# Changing an antibody Fv against a bacterial YCII-related protein

An aspartate on a helix of the target, a bacterial YCII-related domain-containing protein, sat ringed by charged, polar and aromatic side chains from the antibody's heavy chain. All structures here were computed, so every effect on binding is a prediction rather than a measurement.

Target sequence: MPDFMFVYHGGKPPESQEAIDKAMAAWGKWMQDHGPALTDAGNPVGMSKTVTSSGTTDNGGANPVSGYSIVSAADIAEACRIASSNPMVAGGGSVEVAEIVPISM

Starting Fv: VH: QVQLQQSGAELVKPGASVKLSCKASGYTFTRFEMYWVKQRPGQGLEWIGEIESINGYTNFNEKFKSKATLTVDKSSSTAYMQLSSLTSEDSAVYYCTRDFFLQYWGQGTLVTVSA VL: DIQMTQSPASLSVSVGETVTITCRASENVFIFLAWYQQKQGKSPQLLVYAASVLKDGVPSRFSGSGSGTQYSLKINSLQSEDFGSYYCQHNFGGQLTFGGGTKLEIK

Structure prediction before any mutation:
Amino acid sequence: MPDFMFVYHGGKPPESQEAIDKAMAAWGKWMQDHGPALTDAGNPVGMSKTVTSSGTTDNGGANPVSGYSIVSAADIAEACRIASSNPMVAGGGSVEVAEIVPISM
Amino acid sequence: QVQLQQSGAELVKPGASVKLSCKASGYTFTRFEMYWVKQRPGQGLEWIGEIESINGYTNFNEKFKSKATLTVDKSSSTAYMQLSSLTSEDSAVYYCTRDFFLQYWGQGTLVTVSA
Amino acid sequence: DIQMTQSPASLSVSVGETVTITCRASENVFIFLAWYQQKQGKSPQLLVYAASVLKDGVPSRFSGSGSGTQYSLKINSLQSEDFGSYYCQHNFGGQLTFGGGTKLEIK
Repeated sequence: MPDFMFVYHGGKPPESQEAIDKAMAAWGKWMQDHGPALTDAGNPVGMSKTVTSSGTTDNGGANPVSGYSIVSAADIAEACRIASSNPMVAGGGSVEVAEIVPISM
Repeated sequence: QVQLQQSGAELVKPGASVKLSCKASGYTFTRFEMYWVKQRPGQGLEWIGEIESINGYTNFNEKFKSKATLTVDKSSSTAYMQLSSLTSEDSAVYYCTRDFFLQYWGQGTLVTVSA
Repeated sequence: DIQMTQSPASLSVSVGETVTITCRASENVFIFLAWYQQKQGKSPQLLVYAASVLKDGVPSRFSGSGSGTQYSLKINSLQSEDFGSYYCQHNFGGQLTFGGGTKLEIK
């Protein structure tokens, strides 16, 4: 089965203990619902930088990454269905879904 | 501050029923599930079931499905557990605890079933 | 149902020692494993969730690890306030199961 990279973007930091608790519970349930499909549950990431031939910019340019997961699915349509219930979507962020294409050298 | 205040100790006879309460404060009651846990004297922890505060939907440990009934009263932010057909096996401390990761616990209610 | 086998059942150790408690699940729980501390006469307290994430306010001498079916809680440089009972717990597949517990006593 192909693997898909879920790249998380945006989302608002929680502003209260209750919001933190709700986010934790939502992530727990999403990972429970899709546990067998999670090749790598992933991690949040820190502040990003974008490096080009013209230099380095902060915050990953216009759409900084905030975390990732690796998900196994039959095709990109299934991967997107899994992503649609991810807490990043309800939280005002987004999930970029991309198939990982293994390279044999 | 999240608080779960449980009802007081119960001394009951075999075959009776008892209804335990768990009053929540310091958070939006309908946003989180409530879990119930049993601990017999000197023994470990057993999950009884959970209830979604917003809609009353439940999920039970099969062992307790015929023993326990879970309800909520949203207007008083209170969760309830009724235990039926009590036996000495039901003598325990019962805890309510909030949300998926069981982060917040009530102080426990001791139920003693004695002839 | 997923069974949780926790070991050891009890342990007598001195302050300053390092302790490891293990928990084995009968099936993969996909890191949905937590650790709780319960002191005599008190409610359980969450220490670790998602196998390895320390709850805010828990001392850094506690650490969780593992994946799949094998998980551990480690307490470095044990302090006198650390004695009590410890429980692992999974919350996977719509079921929630606690391990049998480990009683940690000060020698």

Numbering is sequential along each chain and follows no antibody scheme. Antibody residues are marked heavy or light, and all others belong to the target.

That aspartate, D21, formed a salt bridge with heavy R98 and hydrogen bonds with heavy Q103 and heavy Y104, while the like-charged heavy D99 lay close by. The heavy chain covered the helical surface from E18 to Q32, and the light chain met M24, M31, Q32, G35 and P36. Each mutant was compared with the baseline, the best design up to that point.

1. With heavy F32L and heavy F100Y, the Fv was predicted to bind far less strongly than the starting design. Heavy F32 in CDR-H1 had rested against E18, D21 and K22, and heavy F100 in CDR-H3 against A25, G28, K29 and Q32. Leucine gave up a flat ring and tyrosine added a hydroxyl, either of which might have spoiled the fit. The mutant could not be placed reliably, so its new contacts were unknown.

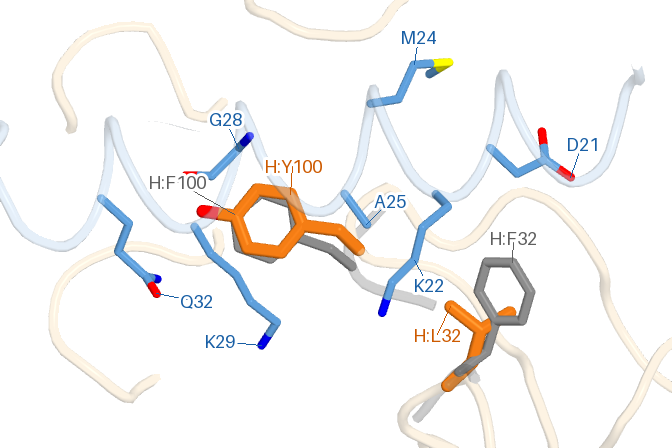
Heavy F32L and heavy F100Y overlaid on the baseline pose near D21, K22, A25 and K29, with old side chains gray, new ones orange and target residues blue. Each close-up shows one of several predicted models, with close polar atoms joined by dashes; the discussion ignores those that don't recur across predictions.

2. Compared with the baseline, the mutant carrying heavy Y104N and light F32K showed a large loss of predicted affinity. Heavy Y104 in CDR-H3 had both leaned on D21 and hydrogen-bonded to it, while light F32 in CDR-L1 had covered M31 and Q32. No dependable complex emerged. Asparagine may have been too short to reach D21, and lysine's charge may have suited the nonpolar M31 poorly.

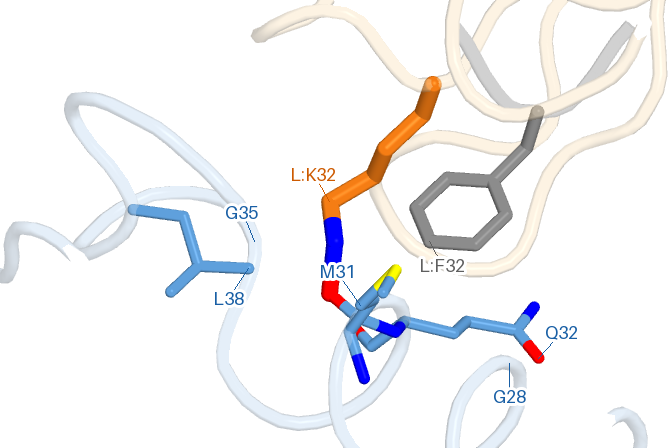
Light F32K beside G28, M31, Q32 and G35.

3. For the mutant with heavy F101S and light F30V, predicted affinity fell steeply. Heavy F101 in CDR-H3 had lain against M24 and G28, and light F30 in CDR-L1 against G35 and P36. Glycine leaves room for a broad ring to approach a helix closely, and the smaller replacements probably left such space empty, although the new arrangement was uncertain.

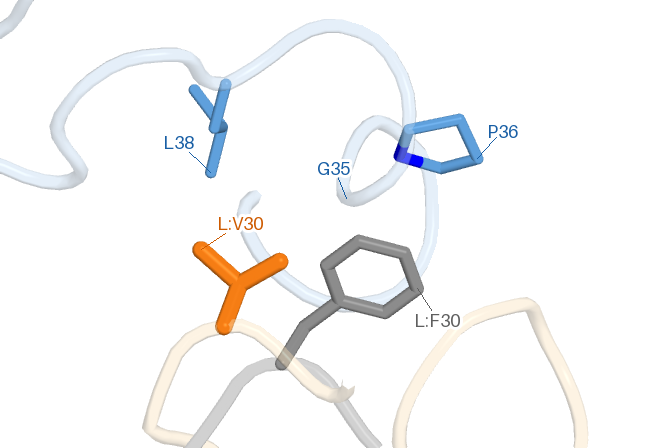
Light F30V beside G35, P36 and L38.

4. Once heavy F100T and light F32R were made, the modelled interaction was severely undermined. The original rings had flanked Q32, with the heavy one also spanning A25, G28 and K29 and the light one reaching M31. Losing both while bringing a charge near methionine was a plausible cause, but there was no trustworthy structure to check it against.

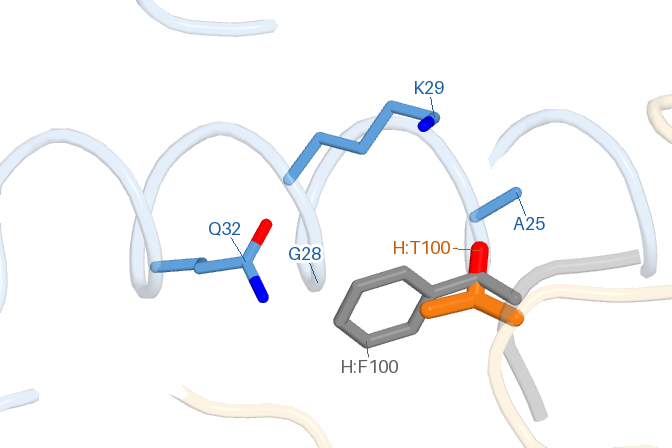
Heavy F100T overlaid on the baseline pose near A25, G28, K29 and Q32.

5. Changed by light Y49H and light G93I, the Fv was expected to bind less strongly. Light Y49, a framework residue, had pressed against M24, whereas light G93 in CDR-L3 had only grazed Q32. The mutant's placement was unresolved. The smaller, more polar histidine may have covered M24 less well, or isoleucine may have strained a loop shaped around glycine.

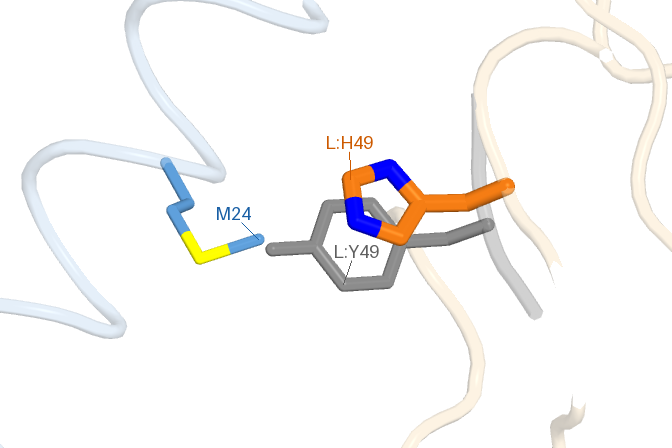
Light Y49H beside M24.

6. Against the baseline, the Fv carrying heavy F32L and light G93W showed a large loss of computed affinity. Leucine again replaced the ring that met E18, D21 and K22, and tryptophan put great bulk at the light chain's marginal contact with Q32. Lost packing and crowding were both possible, and no credible pose was available to separate them.

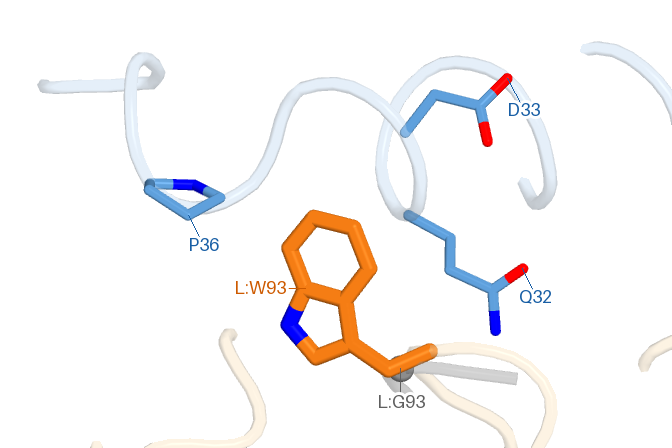
Light G93W overlaid on the baseline pose near Q32, D33 and P36.

7. For the mutant with heavy R31Y and heavy F100N, predicted affinity rose, and it became the baseline. In CDR-H1, heavy Y31 lay against E18 and K22, giving up arginine's salt bridge to E18 and backbone hydrogen bond to K22. Heavy N100 traded broad packing for a hydrogen bond to Q32. Elsewhere, heavy E50 paired with K29, light N91 added a hydrogen bond to Q32, and heavy F101 shifted from G28 to A25. D21 lost its salt bridge with heavy R98 but also its closeness to heavy D99. Neither change could be credited alone.

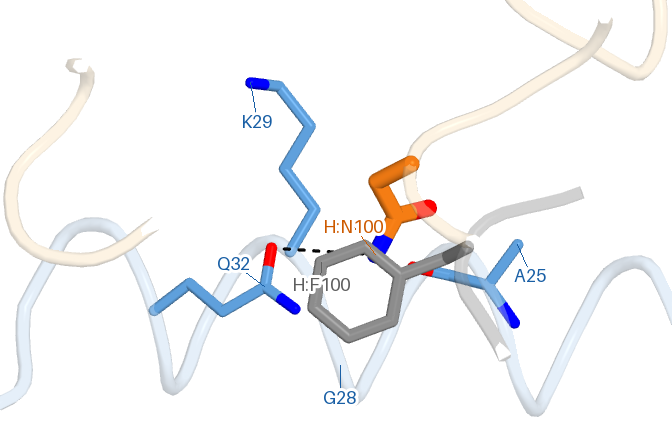
Heavy F100N beside A25, G28, K29 and Q32.

8. Once heavy T28R and heavy F101Y were introduced, the predicted interaction was greatly weakened. Heavy T28 in CDR-H1 had hydrogen-bonded to E18 through both backbone and side chain, and heavy F101 had rested on M24 and A25. Arginine complements glutamate in charge but may have been too long here, while tyrosine's hydroxyl may have lacked a partner. The model settled on no reliable pose.

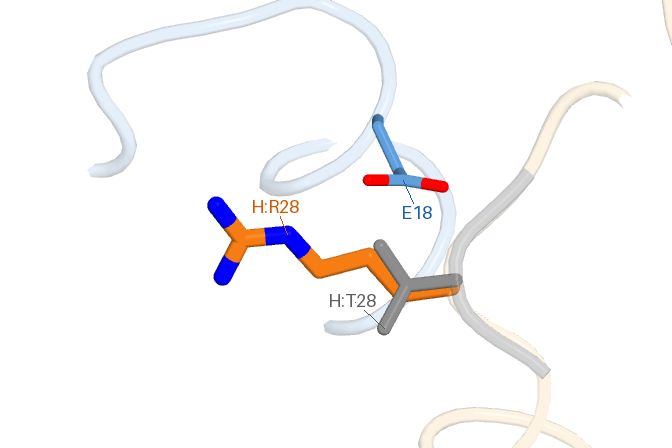
Heavy T28R overlaid on the baseline pose near E18.

9. With heavy Y31L and light F92L, the Fv was predicted to bind about as strongly as the baseline, which stayed in place. Heavy L31 still touched E18 and made a backbone hydrogen bond to K22. In CDR-L3, light L92 met Q32 instead of G35 and P36. Gains elsewhere, including the heavy R98 salt bridge to D21, may have offset losses such as a light N91 hydrogen bond to Q32.

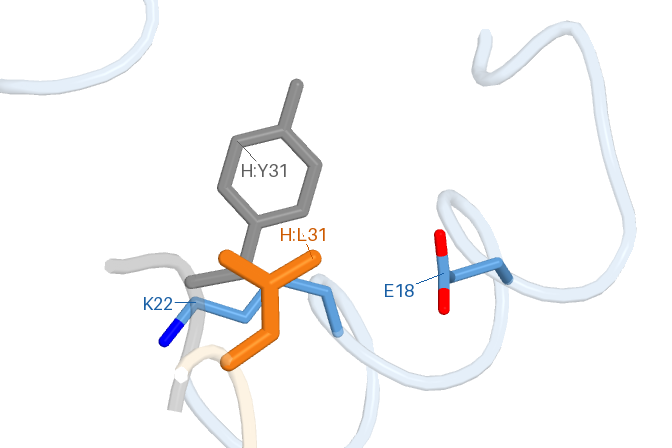
Heavy Y31L beside E18 and K22.

10. Relative to the baseline, the mutant carrying heavy D99I and light G94R showed a sharp loss of predicted affinity. Heavy D99 in CDR-H3 had sat against A25, and light G94 in CDR-L3 had only brushed Q32 and D33. These modest contacts did not explain the loss, and the new ones could not be established. Either change may have distorted its loop.

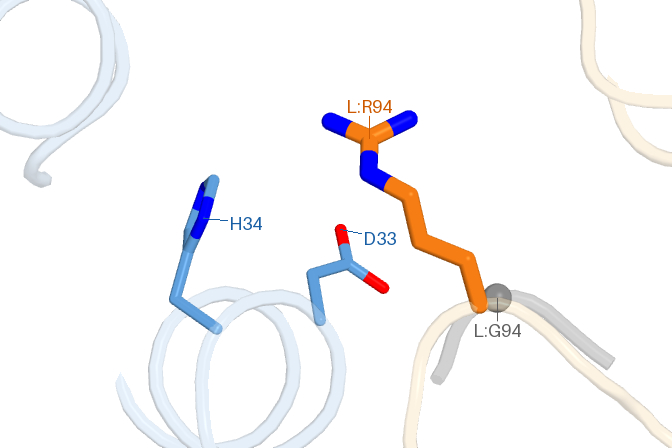
Light G94R beside the target's D33 and H34.

11. For the mutant with heavy F101W and light F32L, computed affinity rose greatly, and both changes were carried forward. Heavy W101 covered M24 and G28 and hydrogen-bonded to the M24 backbone, a role suited to the ring NH that phenylalanine lacks. Light L32 kept the contacts with M31 and Q32. Heavy R98 regained its salt bridge with D21, heavy E50 lost its own with K29, and heavy N100 moved its hydrogen bond from Q32 to the A25 backbone. Tryptophan offered a plausible explanation, but was never tested alone.

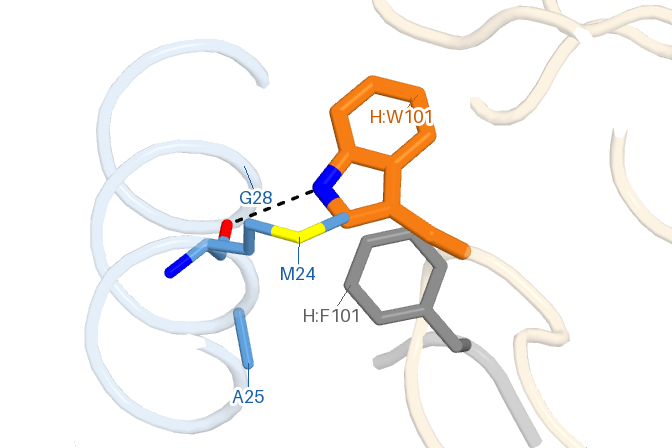
Heavy F101W beside M24, A25 and G28.

12. Once heavy Y31R and heavy Y104D were made, the modelled interaction was badly undermined. The first change restored the starting arginine where tyrosine had met E18 and K22. The second replaced a hydrogen-bonding partner of D21 with a negative charge. Repulsion between the aspartates was a reasonable suspicion, though no secure pose was obtained.

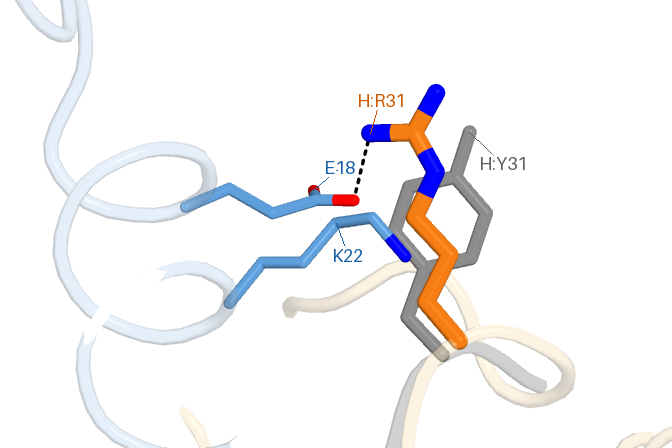
Heavy Y31R beside E18 and K22.

13. Changed by heavy F32Q and heavy N100Q, the Fv was expected to bind much less strongly. Heavy F32 had still spanned E18, D21 and K22, while heavy N100 had bonded to the A25 backbone and touched A25 and K29. Flexible glutamine may have been a poor substitute for the ring and too long to copy asparagine's bond, but the mutant's geometry remained doubtful.

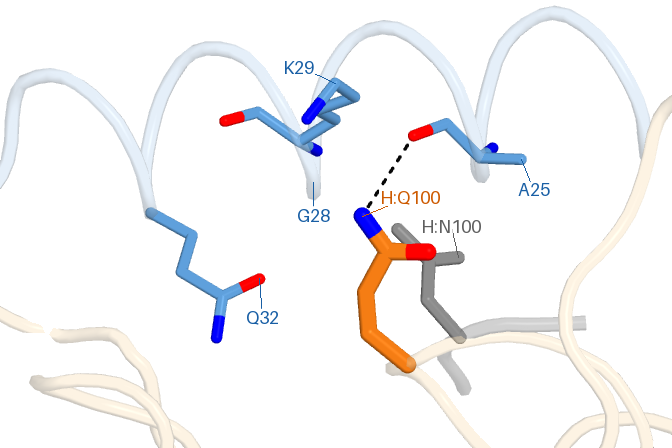
Heavy N100Q beside A25, G28, K29 and Q32.

14. Compared with the baseline, the Fv carrying heavy N100F and light F92Y showed a gain in predicted affinity and became the new baseline. The restored heavy F100 gave up the bond to A25 but again stretched across A25, G28, K29 and Q32. Light Y92 stayed on P36. Hydrogen bonds formed from heavy Q103 to D21 and from light N91 to Q32, although heavy D99 again approached D21. Both removing and restoring this phenylalanine had now accompanied gains, so the partner changes or the altered surroundings probably mattered.

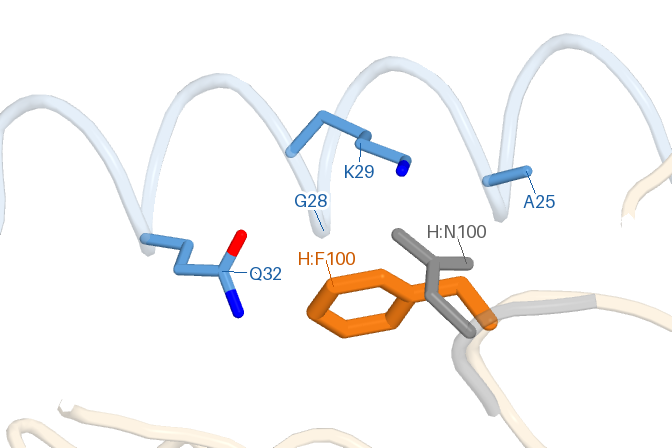
Heavy N100F beside A25, G28, K29 and Q32.

15. For the mutant with heavy D99S and heavy F100I, predicted affinity stayed roughly level, and the baseline was kept. Heavy S99 removed the like charge near D21 and scarcely reached A25. Heavy I100 held G28, K29 and Q32 but lost A25, and light N91 lost a hydrogen bond to Q32. Relief from repulsion may have balanced the lost contacts.

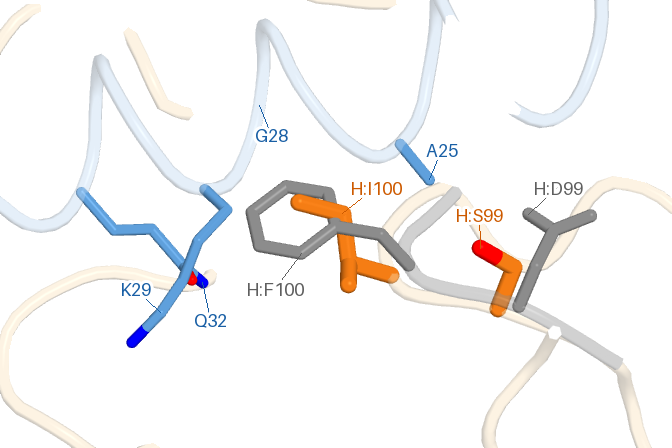
Heavy D99S and heavy F100I near A25, G28, K29 and Q32.

16. Once heavy F32Y and light I31V were made, the predicted interaction was weakened, and neither change was kept. Heavy Y32 retained D21 but lost E18 and K22, and heavy T28 lost its backbone hydrogen bond to E18. In CDR-L1, light I31 had rested on M31, whereas the shorter valine only skimmed M31 and A41. These losses apparently outweighed the retreat of heavy D99 from D21.

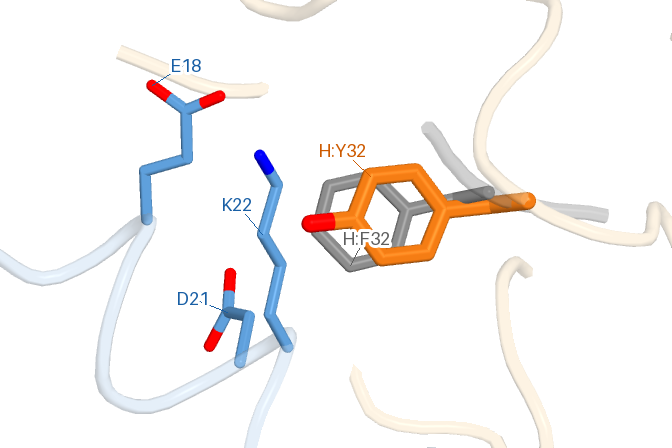
Heavy F32Y beside E18, D21 and K22.

The best design was mutant 14, which differed from the start by heavy R31Y, heavy F101W, light F32L and light F92Y. Its interface was modelled with confidence, and it was predicted to bind far better than the starting Fv.

Final Fv: VH: QVQLQQSGAELVKPGASVKLSCKASGYTFTYFEMYWVKQRPGQGLEWIGEIESINGYTNFNEKFKSKATLTVDKSSSTAYMQLSSLTSEDSAVYYCTRDFWLQYWGQGTLVTVSA VL: DIQMTQSPASLSVSVGETVTITCRASENVFILLAWYQQKQGKSPQLLVYAASVLKDGVPSRFSGSGSGTQYSLKINSLQSEDFGSYYCQHNYGGQLTFGGGTKLEIK

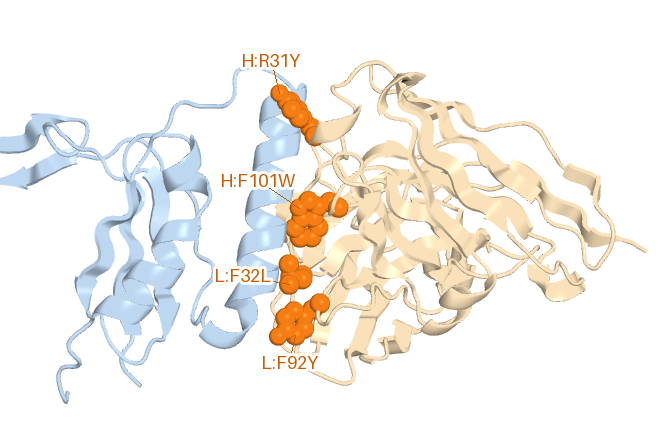
The whole final complex, with the target pale blue, the Fv pale orange and the side chains that differ from the start as orange spheres.

Because changes came in pairs, the preferences at single positions remained inferences. Over E18 and K22, the predictions favored phenylalanine at heavy 32, an uncharged tyrosine or leucine at heavy 31, and the short, hydrogen-bonding heavy T28. Around D21 they favored the positive heavy R98 with the donors heavy Q103 and heavy Y104, while heavy E33 paired with K29 and light N91 bonded to Q32. Along the rest of the site they favored broad packing: tryptophan at heavy 101 and tyrosine at light 49 on M24, phenylalanine or perhaps isoleucine at heavy 100, nonpolar side chains at light 31 and light 32 on M31, and rings at light 30 and light 92 on P36.

The predictions disfavored mutants that replaced heavy F32 or heavy Y104, put a positive charge at light 32, placed serine or tyrosine at heavy 101, or added bulk at light G93 or light G94.